# Refining a minibinder against a Piscirickettsiaceae BPL/LPL protein

The target is a BPL/LPL catalytic domain-containing protein from Piscirickettsiaceae.

Target sequence: MAFTSRYYQVVELAEVDSTSRYLKTELSNGRLSGPLFCFAHHQTAGYGQRGRQWTQSTGSLTFSMALPFDGDIGTVPFISAQIALLIRQAMAETSDNTMLTVKWPNDVFLNAKKVAGCLIEMVTSPGSNPGNYLVIGIGVNLSPVAGNGFESEFVADLDQNGFLQRLSERLYHLFVSDERPVFNSIDWQKHDFFMPGQEVIVYHNESSKKGRYVGLDEMAQAIVDIEGRMEYYHSGAVSIRPL

Starting minibinder: LAVSVSLEIVEDDGDGDVTVRIRFGDDELTLTVPADSTAYVSQPSEDDGWHLVLDVERITDDGASVVTITLLALYRD

Predicted structure:
Amino acid sequence: MAFTSRYYQVVELAEVDSTSRYLKTELSNGRLSGPLFCFAHHQTAGYGQRGRQWTQSTGSLTFSMALPFDGDIGTVPFISAQIALLIRQAMAETSDNTMLTVKWPNDVFLNAKKVAGCLIEMVTSPGSNPGNYLVIGIGVNLSPVAGNGFESEFVADLDQNGFLQRLSERLYHLFVSDERPVFNSIDWQKHDFFMPGQEVIVYHNESSKKGRYVGLDEMAQAIVDIEGRMEYYHSGAVSIRPL
Amino acid sequence: LAVSVSLEIVEDDGDGDVTVRIRFGDDELTLTVPADSTAYVSQPSEDDGWHLVLDVERITDDGASVVTITLLALYRD
Repeated sequence: MAFTSRYYQVVELAEVDSTSRYLKTELSNGRLSGPLFCFAHHQTAGYGQRGRQWTQSTGSLTFSMALPFDGDIGTVPFISAQIALLIRQAMAETSDNTMLTVKWPNDVFLNAKKVAGCLIEMVTSPGSNPGNYLVIGIGVNLSPVAGNGFESEFVADLDQNGFLQRLSERLYHLFVSDERPVFNSIDWQKHDFFMPGQEVIVYHNESSKKGRYVGLDEMAQAIVDIEGRMEYYHSGAVSIRPL
Repeated sequence: LAVSVSLEIVEDDGDGDVTVRIRFGDDELTLTVPADSTAYVSQPSEDDGWHLVLDVERITDDGASVVTITLLALYRD
């Protein structure tokens, strides 16, 4: 795939342990400066801990973007949810898949199976180009999971170049605007994996509670009605699953 | 978002420690991150009800230091 961009310097690697780690290292050492787009054809088992921390098959699309960021980092936690919305939109526009949803906090699902996720990290670049950079790692599953579970875990017929073009451009404009990025909770509700009022199980460490899912607030906190009390959860506090 | 959050690397003396300053609202937090370590921070603001949750990871490789900050949550009770 010959991906090029007018917004990002493109780095293509044959092999790497992590595209996000590559960008963080190059930025931290001052060898590259953004905006950067990095993808790799293969992740090797020799570059991460045990080399299989990414139980990804040959049918995975893994890439990272880096953007200079001098804004208020307080927006970053709910921006992960907004990025999931952008991934869903770009994927829906470049494939024939009709049941793409977003699952709190930052996952994209197809037919009850995770097909994409994202992670935002921040590094500081010292030296001649000092400043903060956001590094956005994105993984997309393109092939079925092992066994005879070919039920919808793959994103068949994804126009990968079209997907990358749309997503990378929208992410560039999300962070380069003079306006602070915002989370669109209304758009989340339209594409939510959970229906309002759906019975769910909230997992926190070794305990769980039943509740009724309400939605997300403007800060992308999950709202669950547990025994008549509205409980608000930030990402990383709990896992929410259908009952 | 009603509260501003900023992060700064304030000291890197080359001995393997890095000092990070975090400001949010009227509060300030300073932490020291040793080489090849991870710090988890969960800090409520005393003045405005905001709660900041983040990880700071530091990896040293071939004479270079990569400090990674993952902002996990910023929320109001």

The binder meets the target mainly through its first and sixth strands. On the first, Val5, Leu7 and Ile9 rest against target Ile73, Met122 and Thr124, respectively. The sixth runs from Val66, beside target Lys24, to Tyr75, beside target His234, and along the way Ile69 pairs its backbone with that of target Met122.

All structures and binding effects here are computed, not measured in a laboratory. Each trial is compared with the working design, the best sequence up to that point.

## Trial 1

Changing binder alanine 2 to proline and valine 66 to phenylalanine is predicted to impair binding. Ala2 has no steady partner, while Val66 lies against target Lys24, Thr25 and Ser28. The variant cannot be placed reliably on the target, so neither substitution can be singled out. Both are dropped.

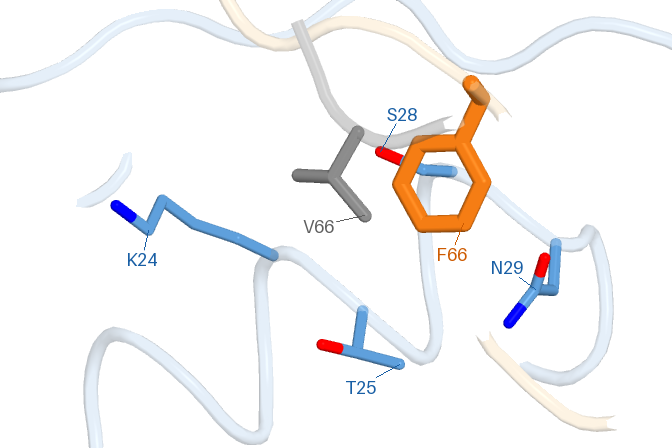
Valine 66 (gray) to phenylalanine (orange), overlaid on the earlier pose, with target Lys24, Thr25 and Ser28 (blue). Here and below, any dashes link polar atoms that lie close in one sampled model; the text follows the consensus of the predictions, so the two can differ.

## Trial 2

With alanine 2 to proline and leucine 7 to valine, predicted binding is stronger. Pro2 now meets target Met219, a suitable partner for its nonpolar ring. The shorter Val7 only grazes target Met122, while binder Ile9 gains contact with target Pro126 and binder Val66 loses target Ser28. Either substitution could supply the benefit, and both are kept.

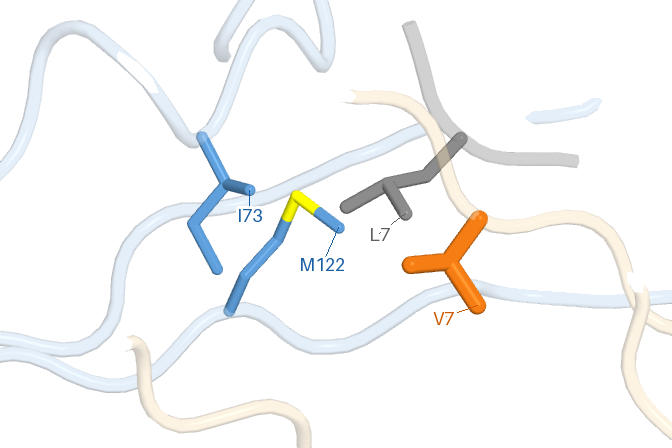
Leucine 7 to valine, with target Ile73 and Met122.

## Trial 3

Valine 66 to phenylalanine, now made alone, is predicted to be helpful. Where valine reaches only target Lys24, the ring also covers Ser28 and Val123, plausibly burying more surface between helix and strand. Elsewhere, binder Asp12 meets target Pro126, binder Trp50 meets target His234, and binder Glu57 no longer sits close to the like-charged target Glu121.

Phe66 is carried forward. This variant differs from that of trial 1 only at position 7, suggesting that the ring's benefit depends on having the smaller valine there.

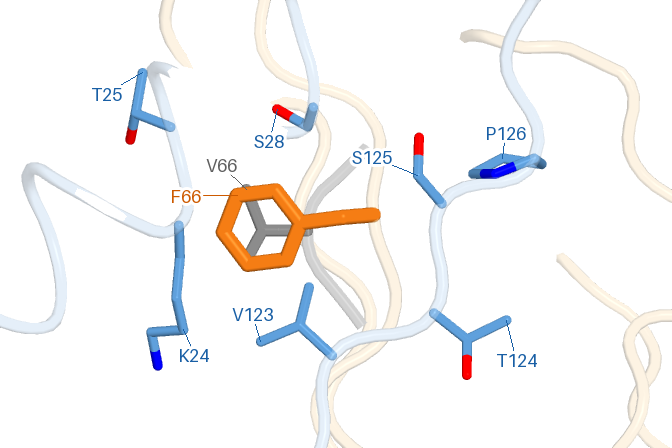
Valine 66 to phenylalanine, with target Lys24, Ser28 and Val123.

## Trial 4

Serine 65 to arginine sends computed binding sharply down. Ser65 sits in a loop that brushes target Ser28, Ser125 and Pro126. A long, charged side chain may be hard to accommodate in this particular design, but without a dependable model of the complex the cause stays open. Serine remains.

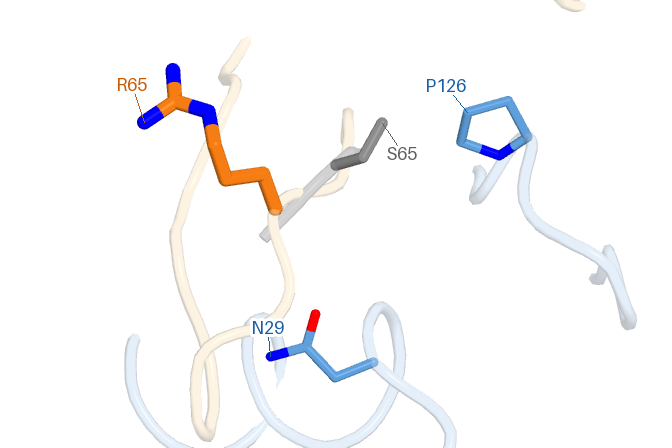
Serine 65 to arginine, overlaid on the earlier pose near target Asn29 and Pro126.

## Trial 5

Together, valine 5 to asparagine, alanine 64 to serine and threonine 70 to lysine rank far lower. Val5 nestles against target Ile73 and Gly74, with backbone hydrogen bonds to target Asp72 and Ile73, whereas Ala64 and Thr70 make only glancing contact. A polar residue at position 5 is therefore a reasonable suspect, though its effect is not isolated. The variant has no convincing placement and is discarded.

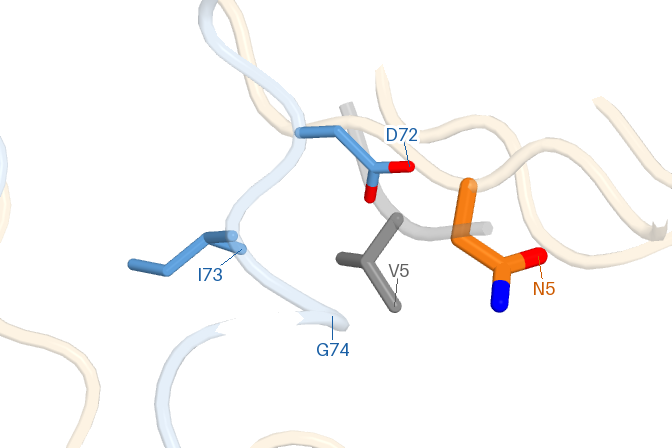
Valine 5 to asparagine, overlaid on the earlier pose near target Asp72, Ile73 and Gly74.

## Trial 6

Alanine 73 to glycine is predicted to be very harmful. The alanine fits against target Gly236, and without it the binding arrangement becomes uncertain. Glycine removes the methyl group and loosens the backbone, either of which could unsettle the sixth strand. Alanine stays.

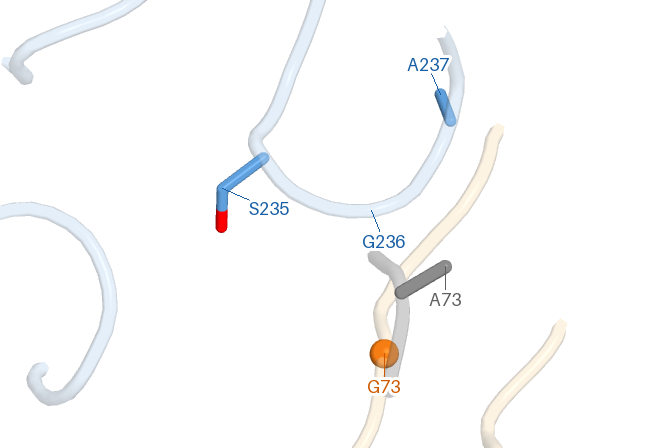
Alanine 73 to glycine, overlaid on the earlier pose near target Ser235, Gly236 and Ala237.

## Trial 7

Predicted binding is much weaker with valine 5 to leucine and isoleucine 69 to valine. Both original residues touch target Ile73 and form backbone hydrogen bonds across the interface, and Ile69 also leans on target Met122. The replacements are still hydrophobic, yet no reliable complex emerges, so shape probably matters at one or both positions. Neither is kept.

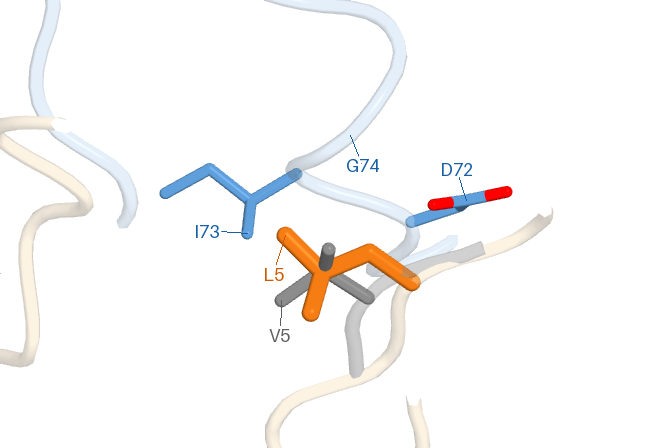
Valine 5 to leucine, overlaid on the earlier pose near target Asp72, Ile73 and Gly74.

## Trial 8

Leucine 74 to serine is predicted to impair binding severely. Leu74 hydrogen-bonds through its backbone to target His234. Serine could in principle do the same, but the variant finds no clear position on the target. The leucine side chain, which is retained, may help hold this end of the strand in place.

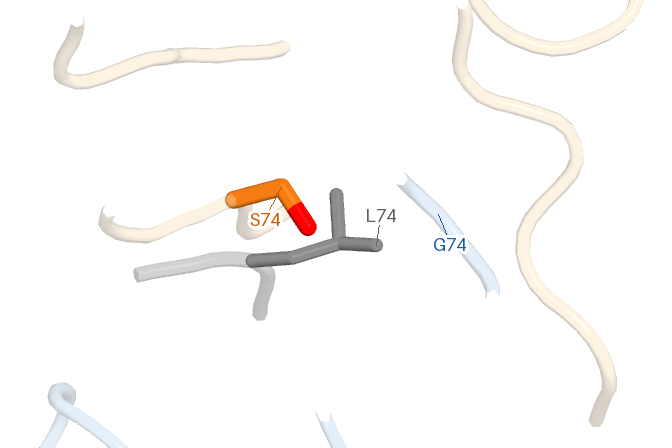
Leucine 74 to serine, overlaid on the earlier pose near target Gly74.

## Trial 9

Serine 4 to proline ranks far below the working design. Ser4 forms a hydrogen bond with target Asp72. Proline has neither a hydroxyl nor a backbone NH to donate, and its rigidity might also disturb neighboring Val5. Either could explain why the complex is no longer well defined. Serine stays.

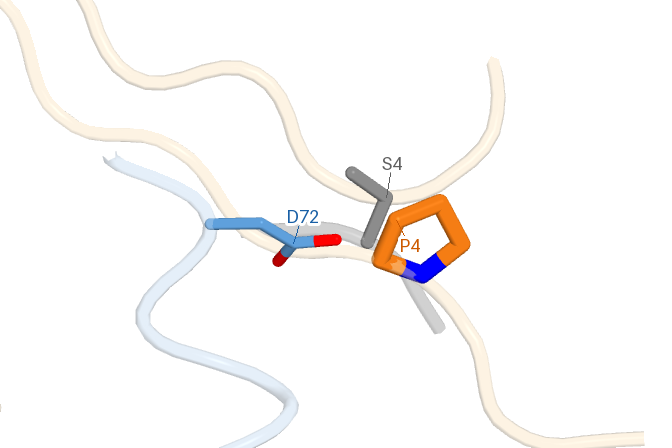
Serine 4 to proline, overlaid on the earlier pose near target Asp72.

## Trial 10

With leucine 74 to alanine, computed binding goes down steeply. The model is too uncertain to show whether the backbone bond to target His234 survives. Since nonpolar alanine and polar serine both fare badly, lost bulk is a likelier cause than polarity. The working design keeps leucine.

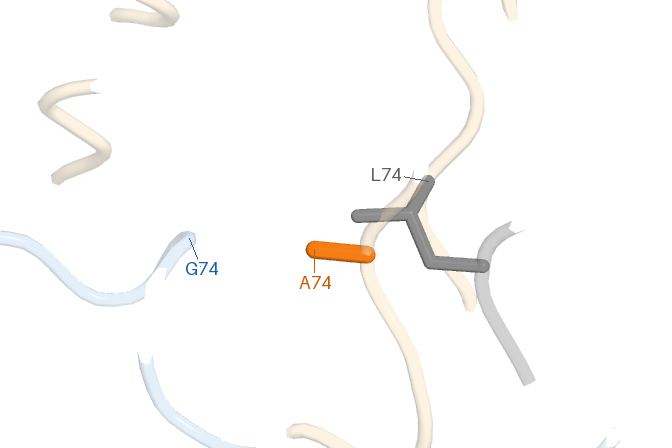
Leucine 74 to alanine, with target Gly74.

## Trial 11

Alanine 73 to lysine makes predicted binding far weaker. No trustworthy placement results, perhaps because a long, charged chain cannot fit where alanine meets target Gly236. Taken with trial 6, this suggests that the position needs a side chain, but a small one. Lysine is rejected.

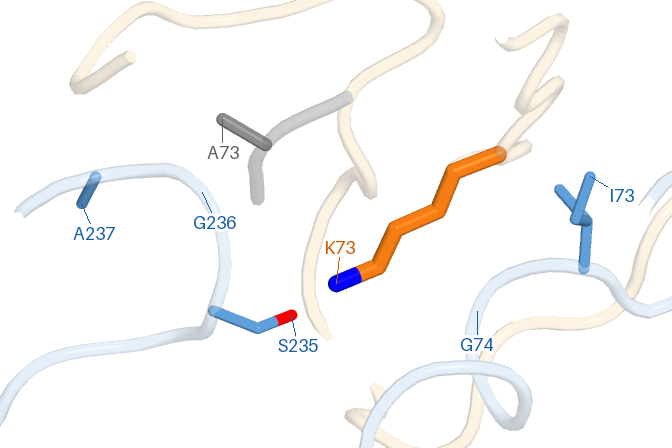
Alanine 73 to lysine, overlaid on the earlier pose near target Ile73, Ser235 and Gly236.

## Trial 12

Serine 6 to threonine is predicted to improve binding. Serine skims target Gly71, while threonine lightly touches Asp72 as well, and binder Pro2 gains contact with target Phe78. These modest changes may not be the whole explanation: threonine's branched side chain favors strands and could steady this one. Thr6 joins the working design.

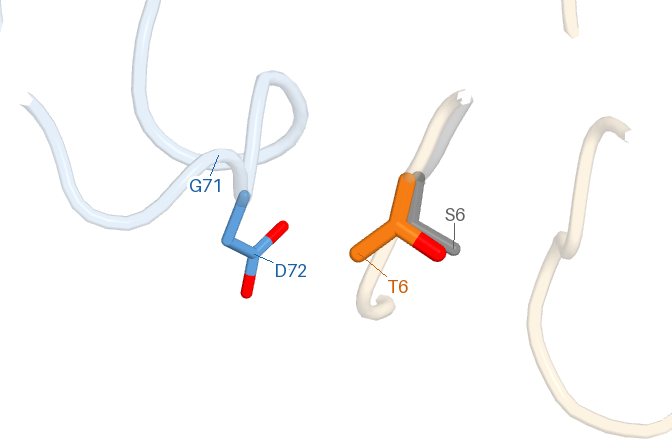
Serine 6 to threonine, with target Gly71 and Asp72.

## Trial 13

Computed binding goes up with valine 3 to proline, aspartate 12 to glutamate and valine 18 to alanine. Locally, little changes. Pro3 grazes target Gly74 as valine does, Glu12 keeps the contact with target Pro126, and position 18 still has no steady partner.

Elsewhere, binder Thr6 settles against target Asp72, binder Trp50 shifts from target His234 to Met219, and binder Ala73 meets that histidine. Binder Pro2 and Ile69 lose target Phe78 and Ile73, respectively. The gain may reflect this resettling, but no single substitution can be credited. All three are kept.

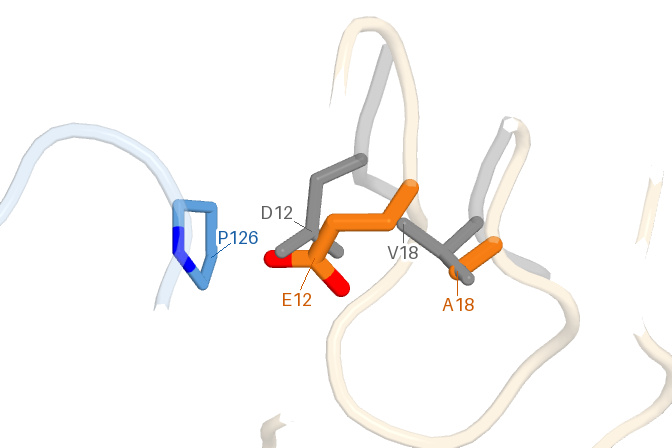
Aspartate 12 to glutamate and valine 18 to alanine, with target Pro126.

## Trial 14

Valine 5 to glutamate is predicted to be highly harmful. It would put a negative charge against hydrophobic target Ile73 and near acidic Asp72, a likely reason that the variant lacks a credible bound position. Unlike trials 5 and 7, this one isolates position 5, and all three fit a preference for compact, nonpolar valine, which stays.

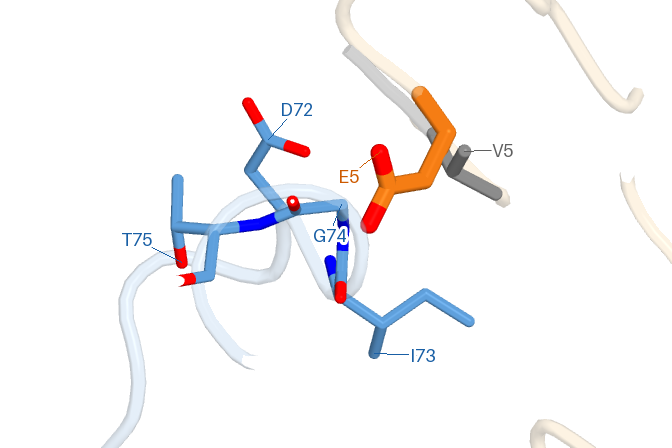
Valine 5 to glutamate, overlaid on the earlier pose near target Asp72, Ile73 and Gly74.

## Trial 15

Combining threonine 6 to tryptophan, aspartate 55 to tyrosine and threonine 68 to lysine ranks much lower. In the working design, Thr6 touches target Asp72, Asp55 forms a salt bridge with target Arg50, and Thr68 hydrogen-bonds to target Lys24. Tryptophan adds bulk, tyrosine removes the bridging charge, and lysine could repel Lys24. The modelled complex is too doubtful to separate these effects, and all three substitutions are dropped.

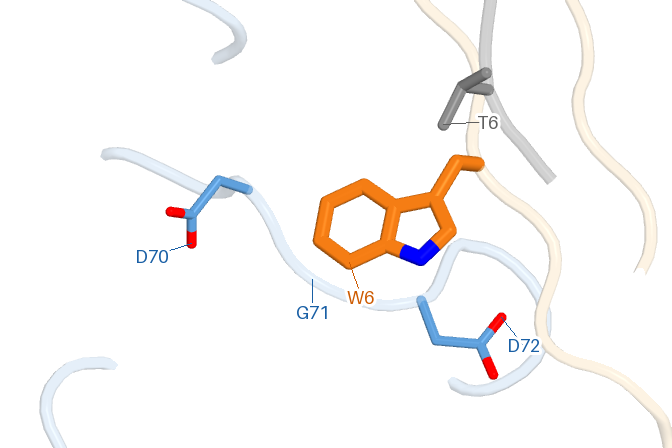
Threonine 6 to tryptophan, with target Asp70, Gly71 and Asp72.

## Trial 16

After changing tyrosine 75 to arginine, predicted binding is much weaker. Arginine still lies against target His234, and binder Phe66 even gains target Ser125. However, binder Ser4 and Thr6 lose their hold on target Asp72, and binder Trp50 leaves target Met219. The aromatic ring may help orient the whole binder, and tyrosine is retained.

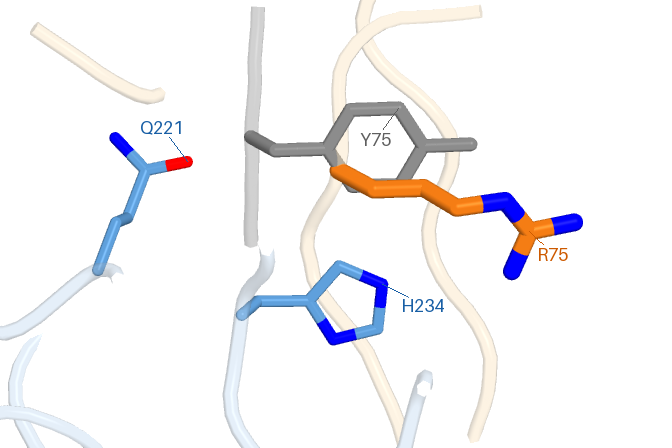
Tyrosine 75 to arginine, with target Gln221 and His234.

## Trial 17

Leucine 1 to methionine with serine 65 to arginine is predicted to be harmless, ranking about the same. Neither residue at position 1 engages the target steadily. Arg65 keeps the backbone hydrogen bond to target Ser28 and reaches Pro126, while binder Ile69 gains target Thr124 and binder Ala64 loses target Thr25.

The contrast with trial 4 suggests that arginine's effect depends on the rest of the sequence, though the contacts do not show how. The working design is unchanged.

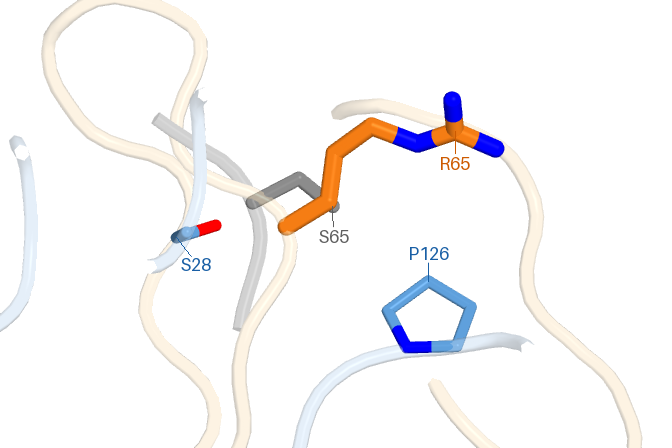
Serine 65 to arginine, with target Ser28 and Pro126.

## The resulting design

The best design is the one from trial 13. It ranks far higher than the start, has a confidently predicted interface, and carries the new residues Pro2, Pro3, Thr6, Val7, Glu12, Ala18 and Phe66.

Final sequence: LPPSVTVEIVEEDGDGDATVRIRFGDDELTLTVPADSTAYVSQPSEDDGWHLVLDVERITDDGASFVTITLLALYRD

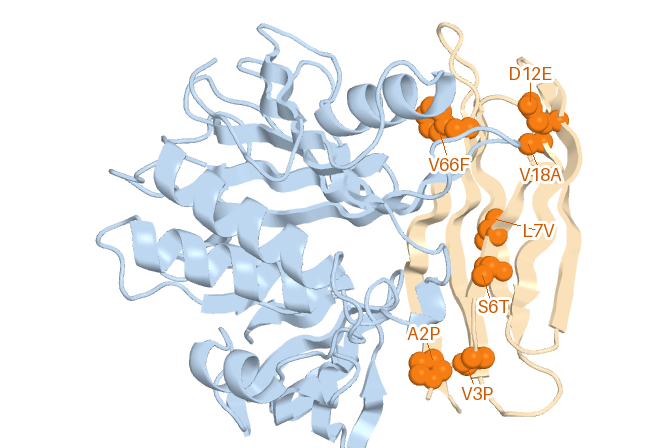
The final complex, with the target pale blue, the binder pale orange and side chains that differ from the start as orange spheres.

## What this target wants from a binder

The predictions favor backbone pairing supported by closely fitted nonpolar side chains. Binder Val5 pairs with target Ile73, and binder Val67 and Ile69 pair with target Thr124 and Met122. Along the sixth strand, the preferred residues are an aromatic Phe66 (accompanied by Val7 on the first strand), a small Ala73, a bulky nonpolar Leu74 against target Pro77, and an aromatic Tyr75 against target His234.

Around this core, the favored design keeps small hydroxyl-bearing residues at positions 4 and 6 beside target Asp72, an acid at 55 for target Arg50, and a hydrogen-bond partner at 68 for target Lys24. The last two are changed only in combination, so their separate importance is uncertain.

The predictions argue against proline at binder position 4, negative charge at 5, glycine or lysine at 73, small residues at 74 and arginine at 75. Substitutions at 65 and 66 are best judged in the exact sequence that will carry them.